Designing a helical minibinder for a Haliotis CRADD-like protein

This site posed the problem of covering greasy side chains while accommodating the charges around them. On the target, the death domain-containing protein CRADD-like from Haliotis (possibly a single domain of it), exposed phenylalanine, methionine and leucine lay among acidic residues and lysines. Every structure and binding change described here was predicted by computation, and none was measured.

Target sequence: MSSDGAGASEDTGSHSQEQEEACFPAWFRRSVPENRQRQKLTQKSLMMLVPFIGGNWEFVAMELDITAAQVEKFKKANPGSPDSQMMNVFLKWLQARGSEATLEAFVRVLWKCNNLCTVDWDGIEKILINGNNMD

Starting binder: QEDFRDVLNAAFRLFRRAFAQVFRANRRNRRRRRRRGRREFRRNVRNVLRIMAKLLRQVLREYRAHLRRRRRRRRQ

Backbone model:
Amino acid sequence: MSSDGAGASEDTGSHSQEQEEACFPAWFRRSVPENRQRQKLTQKSLMMLVPFIGGNWEFVAMELDITAAQVEKFKKANPGSPDSQMMNVFLKWLQARGSEATLEAFVRVLWKCNNLCTVDWDGIEKILINGNNMD
Amino acid sequence: QEDFRDVLNAAFRLFRRAFAQVFRANRRNRRRRRRRGRREFRRNVRNVLRIMAKLLRQVLREYRAHLRRRRRRRRQ
């Protein structure tokens, strides 16, 4: 009767892994170094990723909390150039969020939009895993 | 000053395009397998509706600002 401590509590942390995998492509957490996941996304990295984002990309902007008015402004300023439109919109996000605009944050939003917009994940995976160009 | 009209028109275009994509994906899921298709469809519809709610709030803010400005001008 000397141990009052049945106070060892056990967490059920194993359920969190499936929720994390639902938030990201399977390869992202496994194959991209954690320090790169948490790095602020650079303009150069955005330029390399934007070609792989296609139809309905405006949903990505909405999930990044860029207003529809700002999106329409950039579409009018850059007619016929979706890549330029996306670059300008996503640069607004980089500026607005500062250090919180990380690679992880961007990929999380892209994955959330995966069924709503066209994303070439094979191209994105290649860029991010071969990472030397990202720096 | 037609910013709210531009935002509303953009919202309808996105809404129409997003649901078209969601229904196409659901049709594909039904043809191959149905195990997770209904959950995925519901999640996609919920995501579209959530984004539409964001857009509607933006339109309403712009509209209220427009009306407040018109009221002040009309009172002169």

The binder began as 76 residues with two helices. From the first, Leu14 and Ala18 lay against target Phe59, while Arg13 and Arg17 paired with target Glu72 and Glu58. From the second, Ile51 and Leu55 covered target Met62, Val48 met target Leu116, and Arg50 and Lys54 paired with target Glu63 and Asp65. A script chose the swaps, and each trial was compared with the parent, the best design up to that point.

Trial 1 made Q21V/I51L, and predicted binding was improved. In the first helix, Gln21 had grazed target Asn56 and the stretch from Asn115 to Thr118; valine kept only faint contact with Asn56, Asn115 and Leu116. In the second, Leu51 rested on target Phe59, Met62 and Glu63, as isoleucine had. Leucine's greater preference for helices may have helped, but neither swap was tested alone. Both were carried forward.

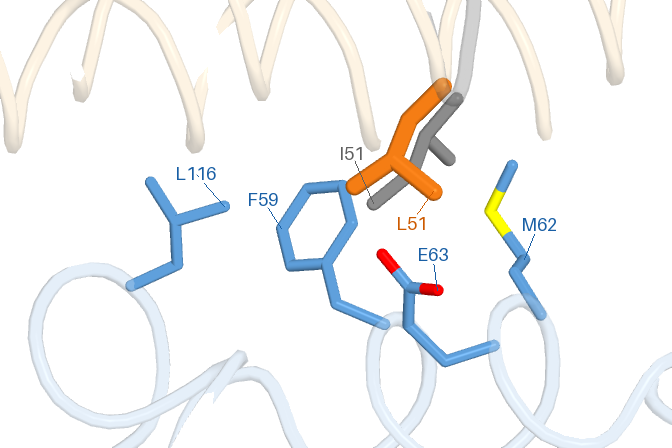
I51L beside target Phe59, Met62, Glu63 and Leu116, with the old side chain in gray, the new one in orange and target residues in blue. Here and below, any dashes link polar atoms that lie close in one sampled model; some don't hold up in repeat predictions, and the text doesn't count them.

In trial 2, L14I/R50L/K54E scored far below the parent, with no reliable binding pose. Leu14 had lain against target Glu58 and Phe59, while Arg50 and Lys54 had formed salt bridges to target Glu63 and Asp65. Removing both positive charges and bringing a carboxylate to that acidic edge was a plausible cause, although the altered branching at position 14 could also have mattered. The swaps were discarded.

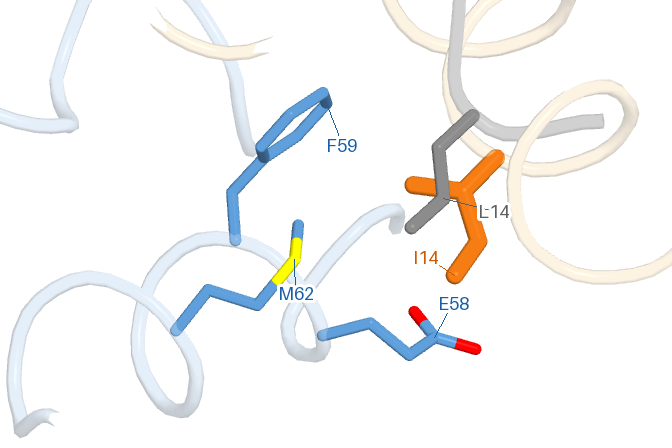
L14I with target Glu58, Phe59 and Met62.

With R13H/K54R in trial 3, the modelled interface deteriorated sharply, and the parent stayed. His13 lost arginine's salt bridge to target Glu72. Arg54 kept lysine's links to the target's Met62 backbone and Asp65, and added packing on Met62 and Glu63 and a salt bridge to the latter. Binder Gln58 gained contact with Met62 as Leu51 lost it. The larger arginine may have disturbed the packing, but its effect could not be separated from the histidine's.

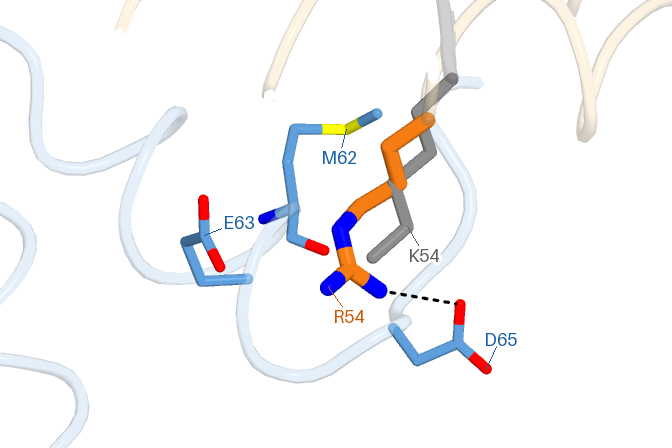
K54R with target Met62, Glu63 and Asp65.

Trial 4, Q58E, was expected to enhance affinity and became the parent. Gln58, in the second helix, had touched target Thr67 and hydrogen-bonded to the Ala68 backbone. Glutamate also packed on Ala68 and bonded to the Ala69 backbone. These alanines began a target helix, where free backbone NH groups typically welcome a negative charge, so the carboxylate probably capped it. Binder Arg17 and Met52 also came to rest on target Phe59, and Val21 on target Leu116.

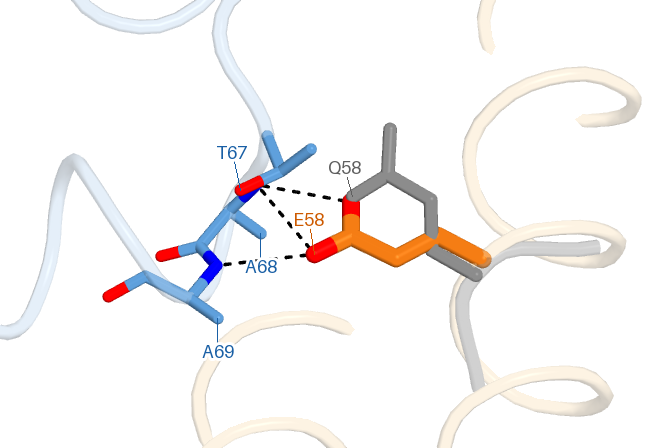
Q58E with target Thr67, Ala68 and Ala69.

F23A, in trial 5, left predicted binding essentially unchanged and was not kept. Neither side chain at this first-helix position engaged the target steadily. Binder Asn47 gained a hydrogen bond to the backbone of target Lys112, without evident benefit.

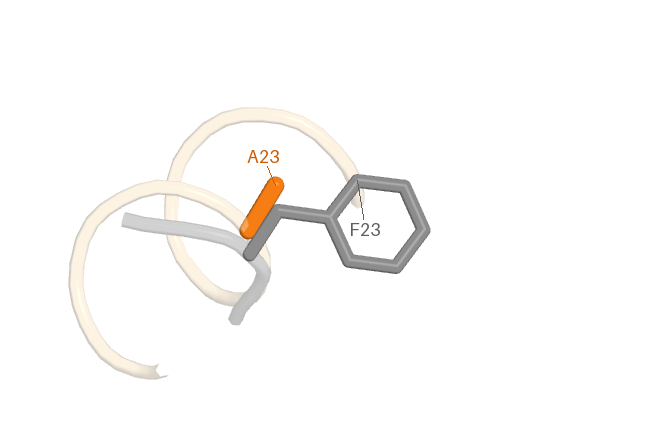
F23A, with no target residue near enough to draw.

Trial 6 introduced A11E, which greatly reduced predicted binding and was dropped. Ala11, in the first helix, had made no lasting contact, whereas glutamate reached target Ala68. Meanwhile binder Arg17 lost its packing on target Phe59, and Val21 left target Leu116. A longer, charged side chain probably crowded the spot where the binder's Glu58 already sat.

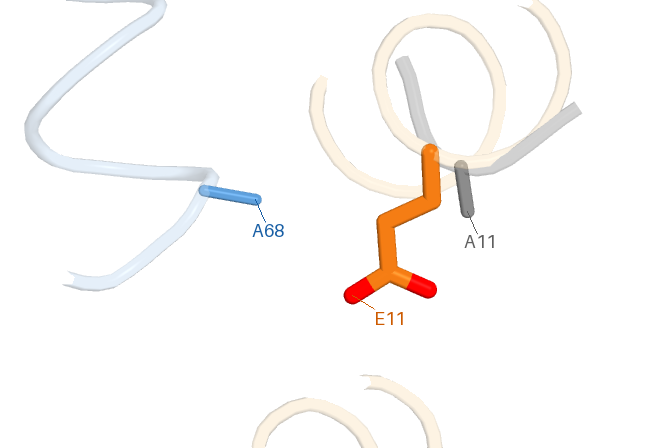
A11E with target Ala68.

A18Q in trial 7 also scored far below the parent, and the binder had no dependable pose. Ala18 had sat against target Phe59. Glutamine presumably brought a polar amide to a nonpolar surface that could not replace its hydrogen bonds to water. Alanine was retained.

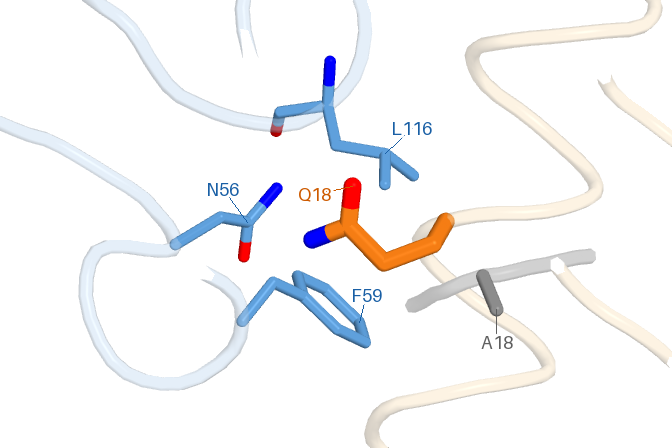
A18Q laid onto the parent's pose, with target Asn56, Phe59 and Leu116.

Trial 8 tested L14F, and predicted binding was reduced. Leucine had covered target Glu58 and Phe59, but the new ring settled on target Met62 instead, and binder Arg17 and Met52 both lost Phe59. The rigid aromatic apparently fitted this space less well despite being hydrophobic, so leucine stayed.

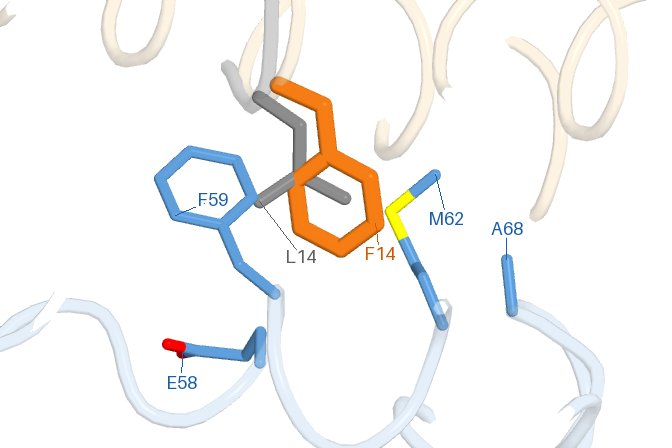
L14F with target Glu58, Phe59, Met62 and Ala68.

Under N26V/E58Q/V59I in trial 9, the modelled interface deteriorated greatly, and the set was rejected. Binder positions 26 and 59 had no steady target contact before or after. Restoring Gln58 gave up the packing on target Ala68 and the bond to the Ala69 backbone, while binder Leu51 left target Met62 and Met52 left target Phe59. This fitted the capping explanation, but the drop exceeded the gain in trial 4, so the other swaps may have contributed.

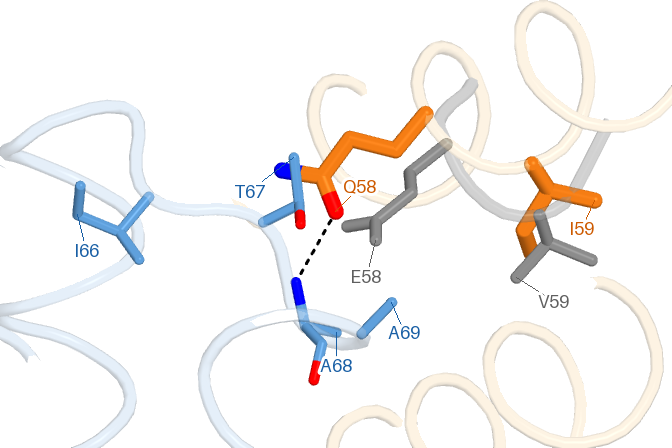
E58Q and V59I with target Ile66, Thr67, Ala68 and Ala69.

E58P, in trial 10, was expected to reduce affinity severely and was discarded. Proline kept none of glutamate's contacts with target Thr67, Ala68 and Ala69. The binder shifted, bringing Phe15 onto target Phe59 and Leu55 onto target Ala68, but parting Arg13 from target Glu72 and Arg17 from Phe59. Besides removing the likely cap, proline may have distorted the binder's second helix.

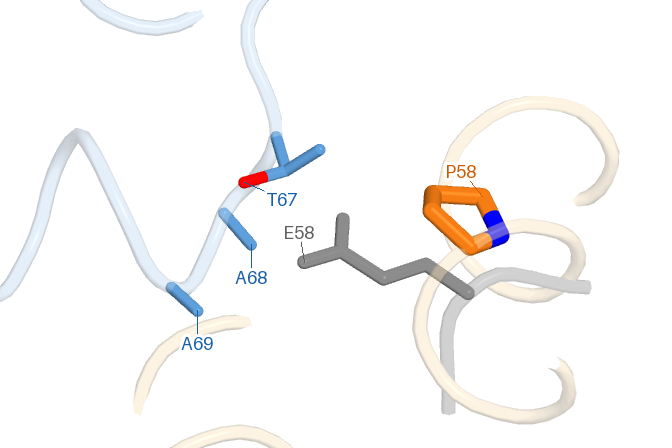
E58P with target Thr67, Ala68 and Ala69.

Trial 11 combined A18L/N44S/N47V and scored above the parent, which it replaced. Leu18 offered target Phe59 a larger nonpolar surface than alanine had, suggesting that glutamine's difficulty had been polarity more than size. In the second helix, Ser44 hydrogen-bonded to target Asn115, against which Asn44 had only packed. Val47 lay on target Lys112 and Leu116, whereas Asn47 had just brushed Lys112. The pose shifted: binder Leu14 reached target Ala68 and Lys54 bonded to the target's Glu63 backbone, while Arg17 and Met52 left Phe59. Better hydrophobic coverage was a reasonable explanation, though no single swap could take the credit.

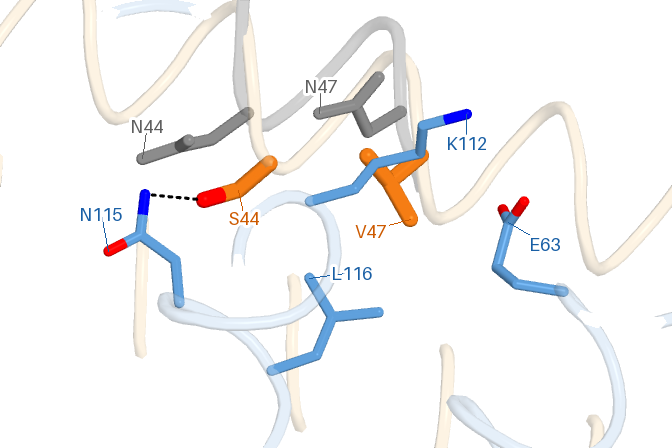
N47V and N44S with target Glu63, Lys112, Asn115 and Leu116.

Predicted binding was about the same after F15I/F19L/R74A in trial 12, so the parent stood. These positions, two in the first helix and one late in the second, had no steady target contact with either set of side chains. Binder Val48 lost its packing on target Leu116 at no apparent net cost.

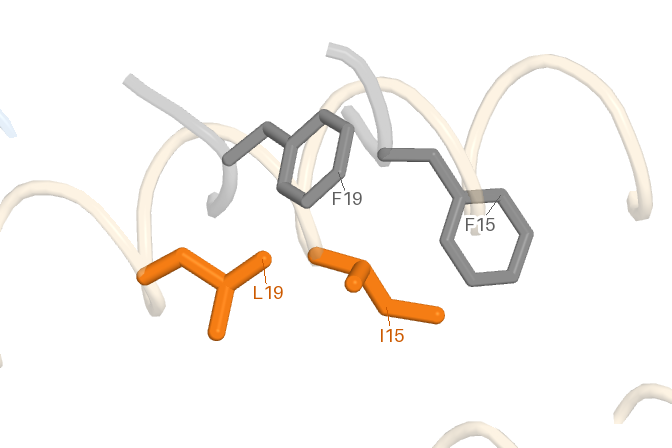
F15I and F19L, with no target residue within drawing range.

Trial 13, R13D/F15I/E40D, scored level with the parent and was not adopted. Asp13 lost the salt bridge to target Glu72, and position 15 remained out of contact. In the second helix, Glu40 had shared a backbone hydrogen bond with target Asn115, which Asp40 only skimmed. Binder Leu14, Val48 and Lys54 also lost their respective contacts with target Ala68, Leu116 and the Glu63 backbone. The contacts did not explain this tolerance, but it suggested that losing the Glu72 bridge was not the whole story in trial 3.

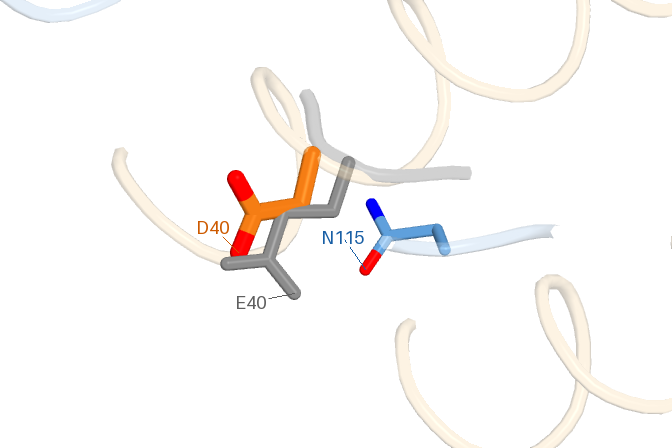
E40D with target Asn115.

V7A reduced predicted binding in trial 14 and was set aside. Val7, early in the first helix, had made only glancing contact with target Ala69, and alanine made none that lasted. Valine may have sheltered the edge of the interface, though so faint a contact was a thin explanation.

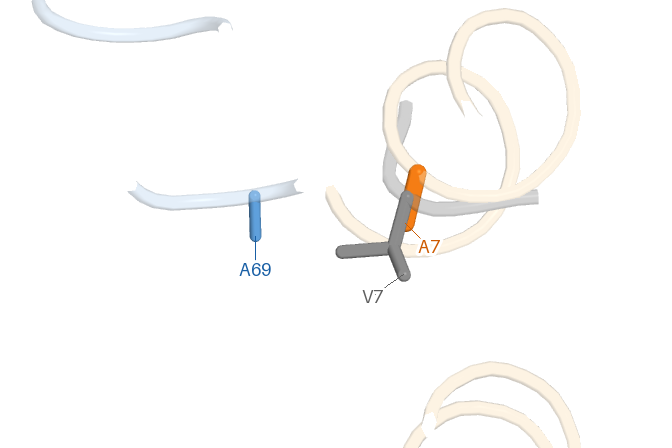
V7A with target Ala69.

In trial 15, R75P left predicted binding unchanged and was not retained. Neither residue held any contact with the target. Next to the binder's C-terminus, proline presumably had little helix left to disrupt.

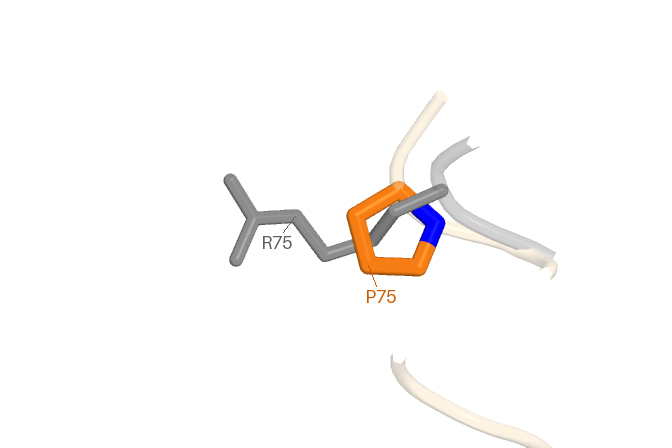
R75P, with no target residue close enough to show.

Trial 16 paired V7A/H66E, and the modelled interface deteriorated, leaving the parent in place. The light touch on target Ala69 disappeared again, while position 66 in the second helix stayed clear of the target as either residue. Since V7A alone had given a similar result, it probably accounted for the decline.

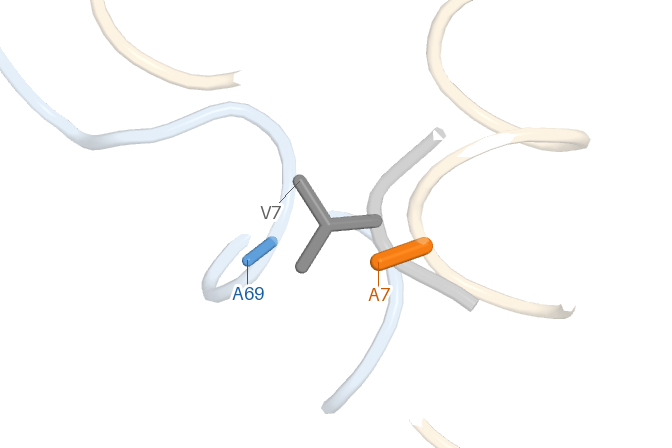
V7A, from the V7A/H66E pair, with target Ala69.

The best design overall came from trial 11 and carried A18L/Q21V/N44S/N47V/I51L/Q58E. It scored far above the start, and its interface was predicted with confidence.

Final binder: QEDFRDVLNAAFRLFRRLFAVVFRANRRNRRRRRRRGRREFRRSVRVVLRLMAKLLREVLREYRAHLRRRRRRRRQ

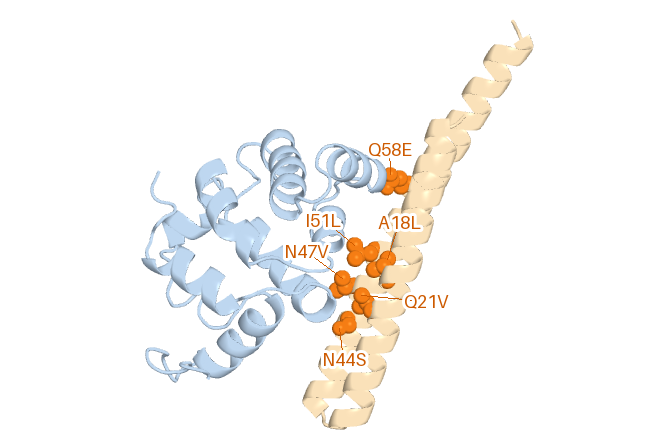
The whole final complex, with the target in pale blue, the binder in pale orange and side chains that differ from the start as orange spheres.

The predictions favored aliphatic cover for the target's hydrophobic center: binder Leu14, Leu18 and Leu51 on Phe59, Leu51 and Leu55 on Met62, and Val21, Val47 and Val48 on Leu116. The clearest isolated gain was a carboxylate at binder position 58, facing the backbone of target Ala68 and Ala69. Around the rim, the best model kept binder Arg17, Arg50 and Lys54 opposite target Glu58, Glu63 and Asp65, with Ser44 bonded to target Asn115, although none of these was tested alone. The bridge from binder Arg13 to target Glu72 appeared more negotiable.

The predictions also favored keeping Val7 and a small Ala11 in the binder, and avoiding glutamate at 11, phenylalanine at 14, glutamine at 18 and proline at 58. Replacing Lys54 looked risky, though it was only tried alongside other swaps. Binder positions 15, 19, 23, 74 and 75 tolerated the swaps tried without predicted gain. Overall, the models favored well-fitted nonpolar side chains at the center, positive charges along the acidic edge, and a negative charge at the start of the target's Ala68 helix.